Q: What chemical problem does this site on threonine dehydratase from Bacillus solimangrovi pose for an antibody?

A: It mixes exposed aromatic and aliphatic side chains with charged groups and strand backbone. A binder has to cover the greasy parts while giving partners to the polar groups it buries. All structures and binding outcomes here are computational predictions, not measurements.

Q: The target is: MEYSLNCKNSALPCQVIVDEDNGRFMLRNADTSGEYFNSLEQMVLWIQENWHNEDFHDPAEFQQMCKALKGAVHL

The starting antibody Fv is: VH: EVQLVESGGGLVQPGGSLRLSCAASEITIKNYGMRWVRQAPGKGLEWVSDINYFGDTYYADSVKGRFSISRDNSKNTMYLQMSDLRAEDTAVYYCARGGLVGPNGKDVWGQGTTVTVSS VL: DIQMTQSPASLSASVGDRVTISCQASQDIDNYLNWYQHKPGRAPKLLIFDASNLHTGVPSRFSGSGSGTHFTLTISSLQPEDIATYYCLQFYTPPPTFGGGTKVEIK

How does a variant move forward?

A: Each is made from the incumbent, the best design so far, and replaces it only if predicted to bind better. Numbering is sequential along each chain, not an antibody scheme. Residues marked heavy or light belong to the binder.

Q: Is it correct to say that heavy Leu100Phe/light Asp50Ala/light Thr93Pro outperforms the starting design?

A: Incorrect; predicted binding is far worse. Originally, heavy Leu100 lies against target Arg28 and Gly34, with a backbone hydrogen bond to the latter. Light Asp50 forms a salt bridge with Arg28, and light Thr93 touches target Arg24. The variant cannot be placed reliably. Alanine cannot supply the salt bridge, but no single change can be blamed.

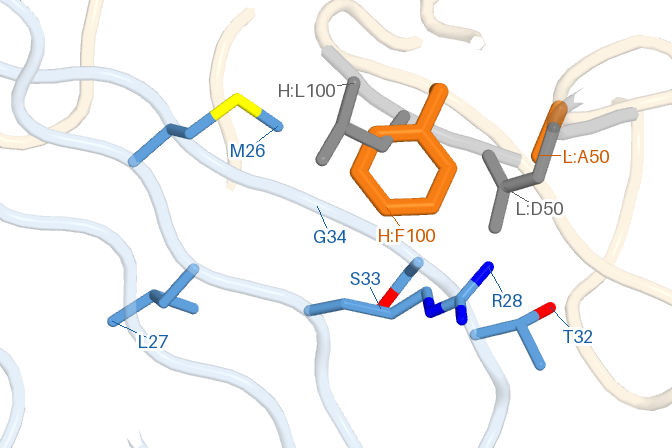
Heavy Leu100Phe and light Asp50Ala near target Arg28 and Gly34, with old side chains gray, new ones orange and target residues blue. Each close-up shows one of several predicted models, with close polar atoms joined by dashes; the text counts only contacts that most of the models share.

Q: How does heavy Phe54Leu look for binding?

A: Very poor; modelled binding deteriorates sharply. The phenylalanine nestles among target Phe37, Gln42, Leu45 and Trp46, whereas the leucine variant has no dependable pose. Leucine is also hydrophobic, so this patch probably needs the ring's broad, flat surface.

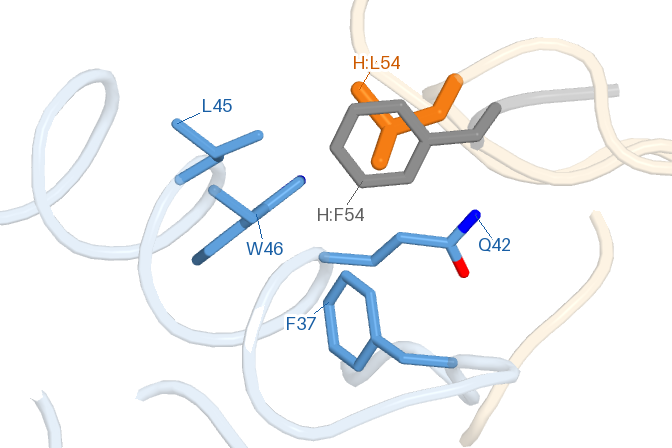
Heavy Phe54Leu with target Phe37, Gln42, Leu45 and Trp46.

Q: Heavy Tyr53Trp: keep or toss?

A: Toss; predicted binding worsens. The tyrosine rests against target Trp46 and hydrogen-bonds to target Glu49. The variant's placement is uncertain, but tryptophan is bulkier and carries its donor elsewhere, so it may be unable to do both jobs.

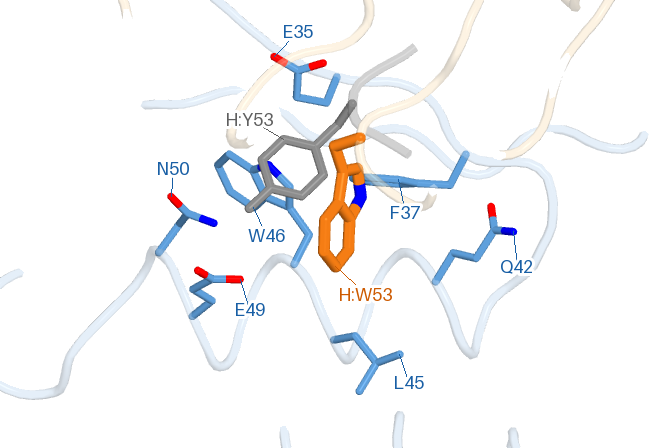
Heavy Tyr53Trp with target Trp46 and Glu49.

Q: Does heavy Gly102Arg outperform the incumbent?

A: No, it is predicted to underperform badly. The glycine hydrogen-bonds through its backbone to target Thr32, and no trustworthy pose emerges with arginine. So close an approach may leave little room for a side chain.

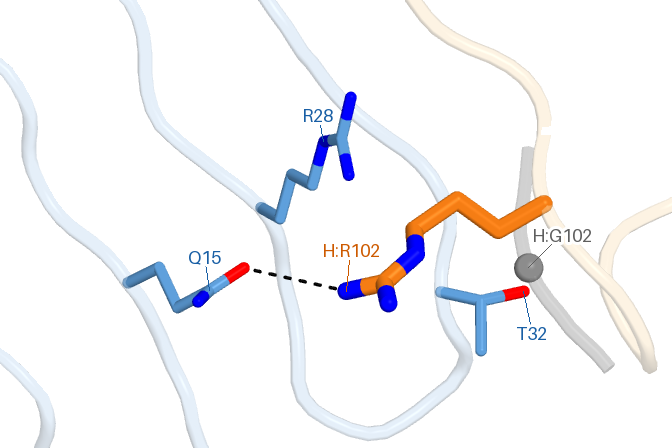
Heavy Gly102Arg with target Gln15, Arg28 and Thr32.

Q: How does heavy Gly102Ser look?

A: Poor; computed binding declines, though less than with arginine. Again the model cannot settle on a pose to replace the one bonded to target Thr32. Since even serine costs something, the loop may need a backbone shape that glycine adopts most easily.

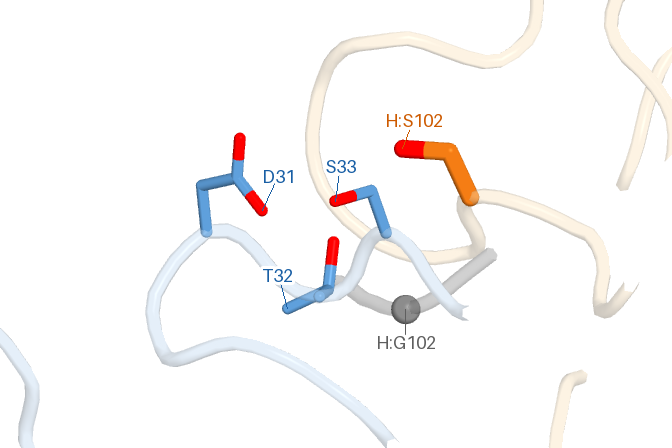
Heavy Gly102Ser, laid onto the earlier design's pose, with target Asp31, Thr32 and Ser33.

Q: Keep or toss heavy Asn52Gly?

A: Either; predicted binding is about the same, so the incumbent stays. The asparagine only grazes target Tyr36, Phe37, Asn38 and Gln42, and glycine makes no consistent contact. The side chain apparently contributes little in this design.

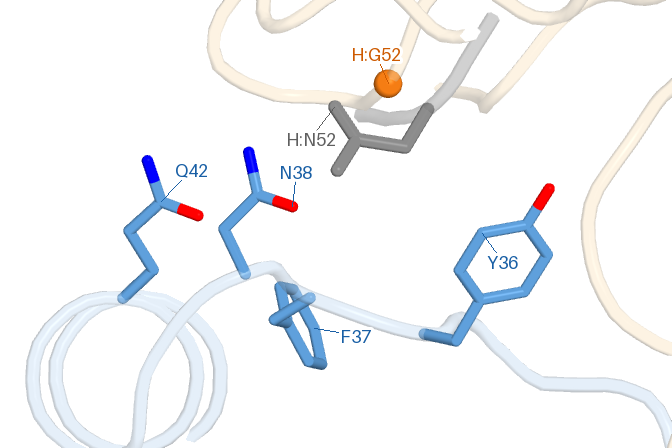
Heavy Asn52Gly with target Tyr36, Phe37, Asn38 and Gln42.

Q: Is it correct that heavy Tyr53Lys beats the incumbent?

A: Incorrect; it falls far behind in the predictions, with no reliable pose. Lysine could in principle pair with target Glu49, but has no ring to lay against target Trp46. Taken with the tryptophan result, this suggests that tyrosine's shape and hydroxyl suit the spot together.

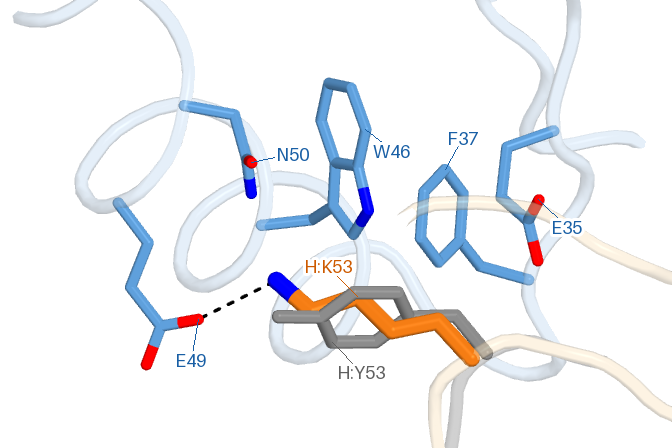
Heavy Tyr53Lys with target Trp46 and Glu49.

Q: How does light Tyr92Lys look?

A: Very poor; expected binding drops steeply. The tyrosine lies against target Arg24 and hydrogen-bonds to it through the backbone, while the variant cannot be positioned with confidence. Replacing a ring with a positive charge beside arginine plausibly trades packing for repulsion.

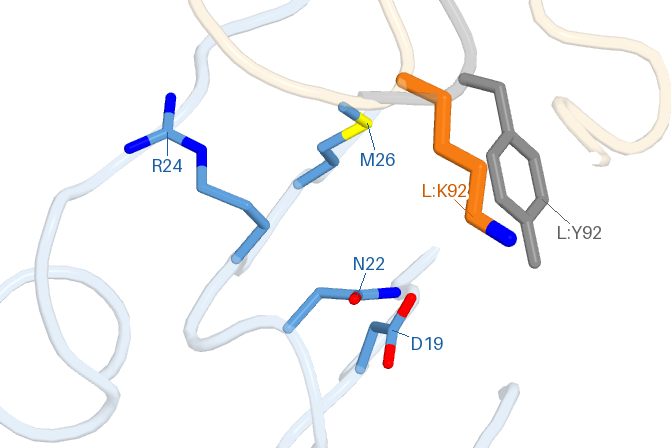
Light Tyr92Lys with target Asp19, Asn22, Arg24 and Met26.

Q: Heavy Tyr32Ile: keep or toss?

A: Keep; predicted binding improves, making this the incumbent. Both residues merely brush target Glu35, so local contacts do not explain the gain. Elsewhere, heavy Lys106 gains a salt bridge with target Asp31, perhaps because the neighbouring loop settles differently.

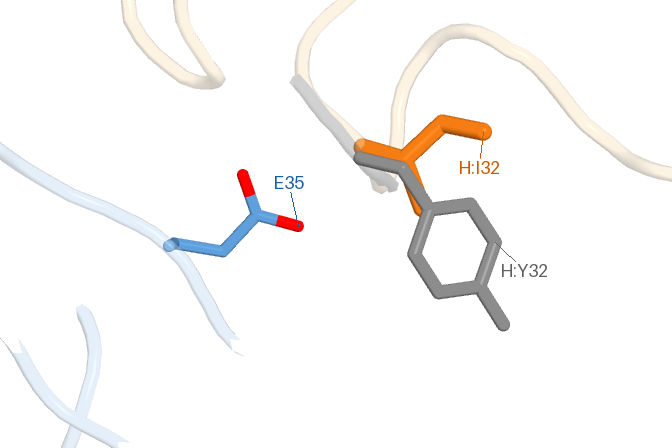
Heavy Tyr32Ile with target Glu35.

Q: Does light Pro94Phe outperform that design?

A: No, modelled performance is on par, and the incumbent stands. Both residues sit against target Tyr36. Heavy Asn52 also comes to lie against that ring, without a net benefit.

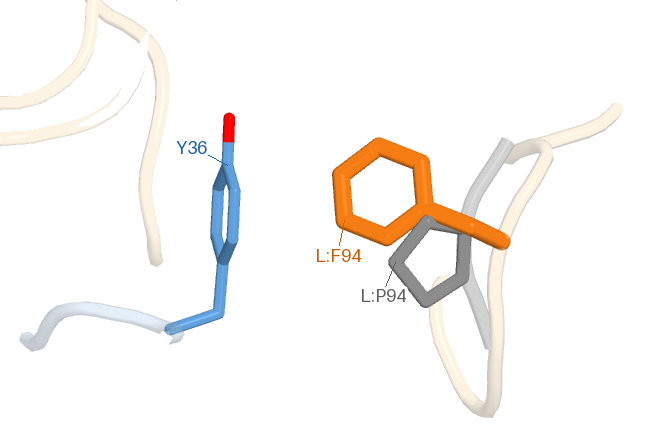
Light Pro94Phe with target Tyr36.

Q: How does heavy Asp56Thr/heavy Asn104Ser/light Pro94Phe look?

A: Promising; predicted binding improves, and all three changes carry forward. Heavy Asp56 hydrogen-bonds to target Asn38 and Gln42; threonine keeps the Gln42 bond and still touches Asn38. Heavy position 104 skims target Asp31 before and after, and light position 94 stays against target Tyr36. Heavy Asn52 gains a hydrogen bond to Gln42, while heavy Tyr58 loses one to Asn38. Shedding a negative charge may help against this acidic target, but the changes share the credit.

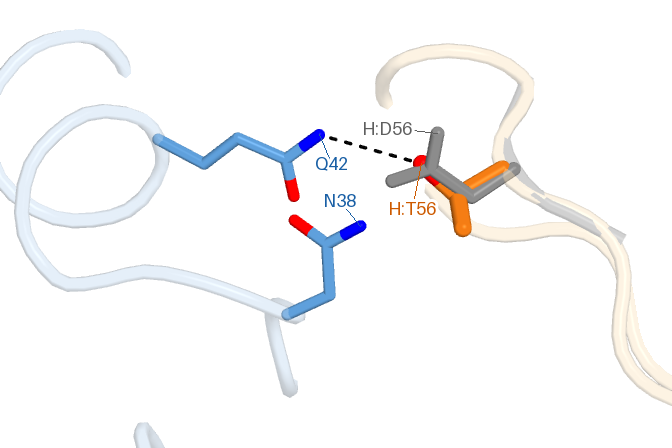
Heavy Asp56Thr with target Asn38 and Gln42.

Q: Keep or toss heavy Asp107Glu?

A: Either; computed binding is essentially unaffected, and aspartate stays. Neither residue makes lasting contact with the target, and the charge is conserved.

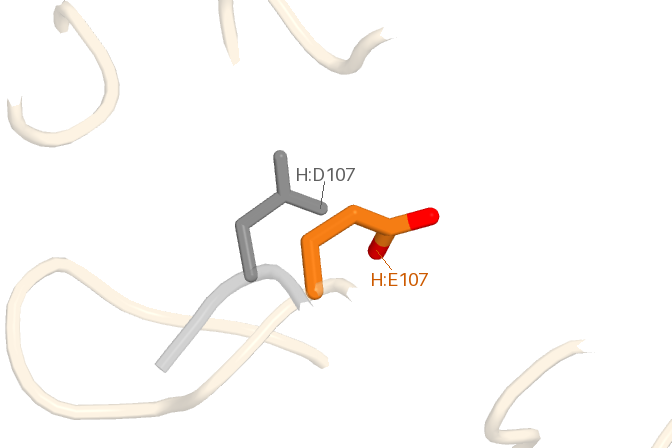
Heavy Asp107Glu, with no target residue close enough to be drawn.

Q: Is it correct that light Phe94Pro outperforms the incumbent?

A: Correct; it is predicted to bind better and takes over. Both residues contact target Tyr36, so the contacts do not say why. Proline may steady the loop, although the two were level in the earlier background. The reversion suggests that the previous gain came from one or both heavy changes.

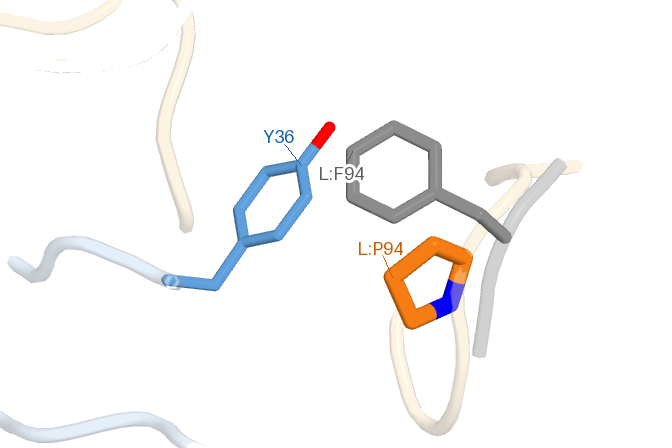
Light Phe94Pro with target Tyr36.

Q: How does heavy Ile32Arg look?

A: Very poor; predicted binding falls a long way. Isoleucine grazes target Glu35, and arginine grazes both Glu35 and Ser33 without forming a salt bridge. Those contacts hardly explain the loss. With isoleucine ahead of both tyrosine and arginine, a compact nonpolar residue may best support the binder's own loops.

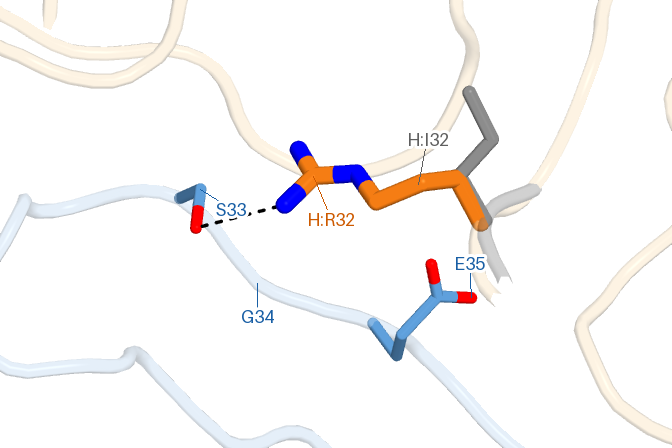
Heavy Ile32Arg with target Ser33, Gly34 and Glu35.

Q: Heavy Gly102Gln: keep or toss?

A: Toss; modelled binding is much worse. In this incumbent the glycine only skims target Thr32 and Ser33, as does glutamine, and heavy Ser104 even gains a backbone hydrogen bond to Thr32. The contacts do not account for the drop, but a loop shape that favors glycine would fit all three substitutions.

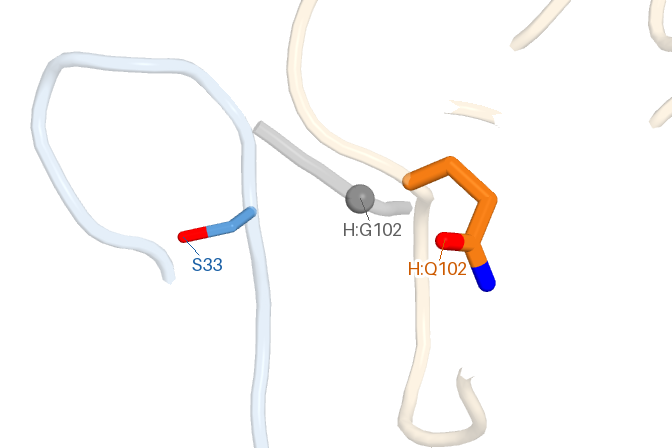
Heavy Gly102Gln with target Ser33.

Q: Does heavy Ile32Met/light Tyr32Gln/light Pro94Gly outperform the incumbent?

A: No, it is predicted to be far weaker. In the incumbent, heavy Ile32 brushes target Glu35, light Tyr32 lightly touches target Ile17, Arg24 and Met26, and light Pro94 rests on target Tyr36. The variant yields no credible pose. Losing an aromatic ring and loosening a loop could both hurt, but the effects cannot be separated.

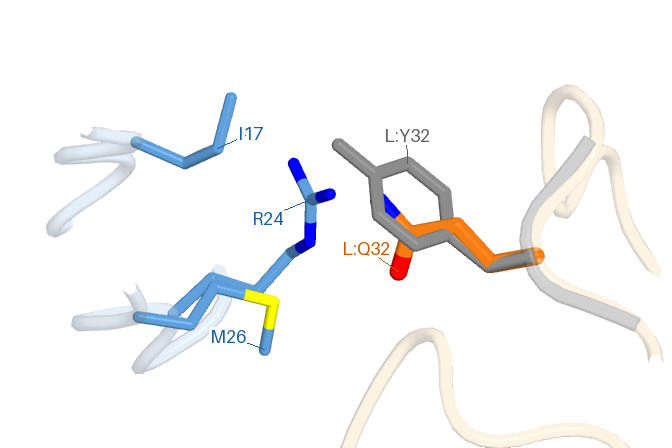
Light Tyr32Gln, laid onto the earlier design's pose, with target Ile17, Arg24 and Met26.

Q: Which design is best overall?

A: The one carrying heavy Tyr32Ile/Asp56Thr/Asn104Ser with the original light chain. It is predicted to bind far better than the start, with moderate confidence in its modelled interface.

Its sequence is: VH: EVQLVESGGGLVQPGGSLRLSCAASEITIKNIGMRWVRQAPGKGLEWVSDINYFGTTYYADSVKGRFSISRDNSKNTMYLQMSDLRAEDTAVYYCARGGLVGPSGKDVWGQGTTVTVSS VL: DIQMTQSPASLSASVGDRVTISCQASQDIDNYLNWYQHKPGRAPKLLIFDASNLHTGVPSRFSGSGSGTHFTLTISSLQPEDIATYYCLQFYTPPPTFGGGTKVEIK

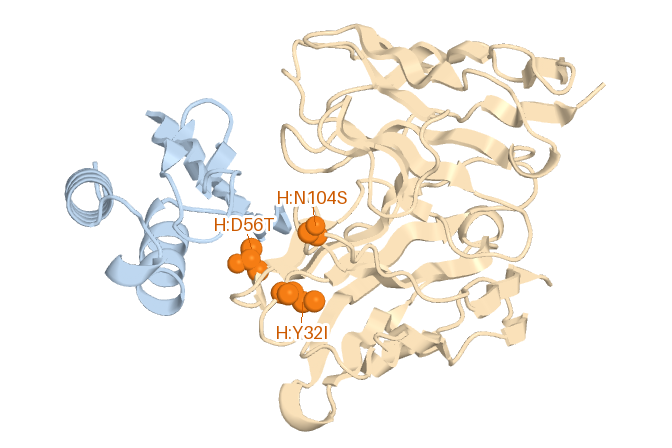
The whole final complex, with the target pale blue, the binder pale orange and side chains that differ from the start as orange spheres.

Q: What does this target want from a binder?

A: The predictions favor aromatic rings at three places: heavy Phe54 against target Phe37, Leu45 and Trp46, heavy Tyr53 spanning target Trp46 and Glu49, and light Tyr92 against target Arg24. They also favor glycine at heavy 102, isoleucine at heavy 32, proline at light 94, and the small polar pair heavy Thr56 and Ser104, tested only together.

The modelled interface further rests on heavy Asp50, Asn52 and Tyr58 around target Tyr36, heavy Leu100 along target Met26, Arg28 and Gly34, and light Asp50 pairing with Arg28, though their individual worth is unestablished. The predictions argue against replacing those three rings, adding a side chain at heavy 102, or introducing positive charge at heavy 32, heavy 53 or light 92, even with a target carboxylate nearby.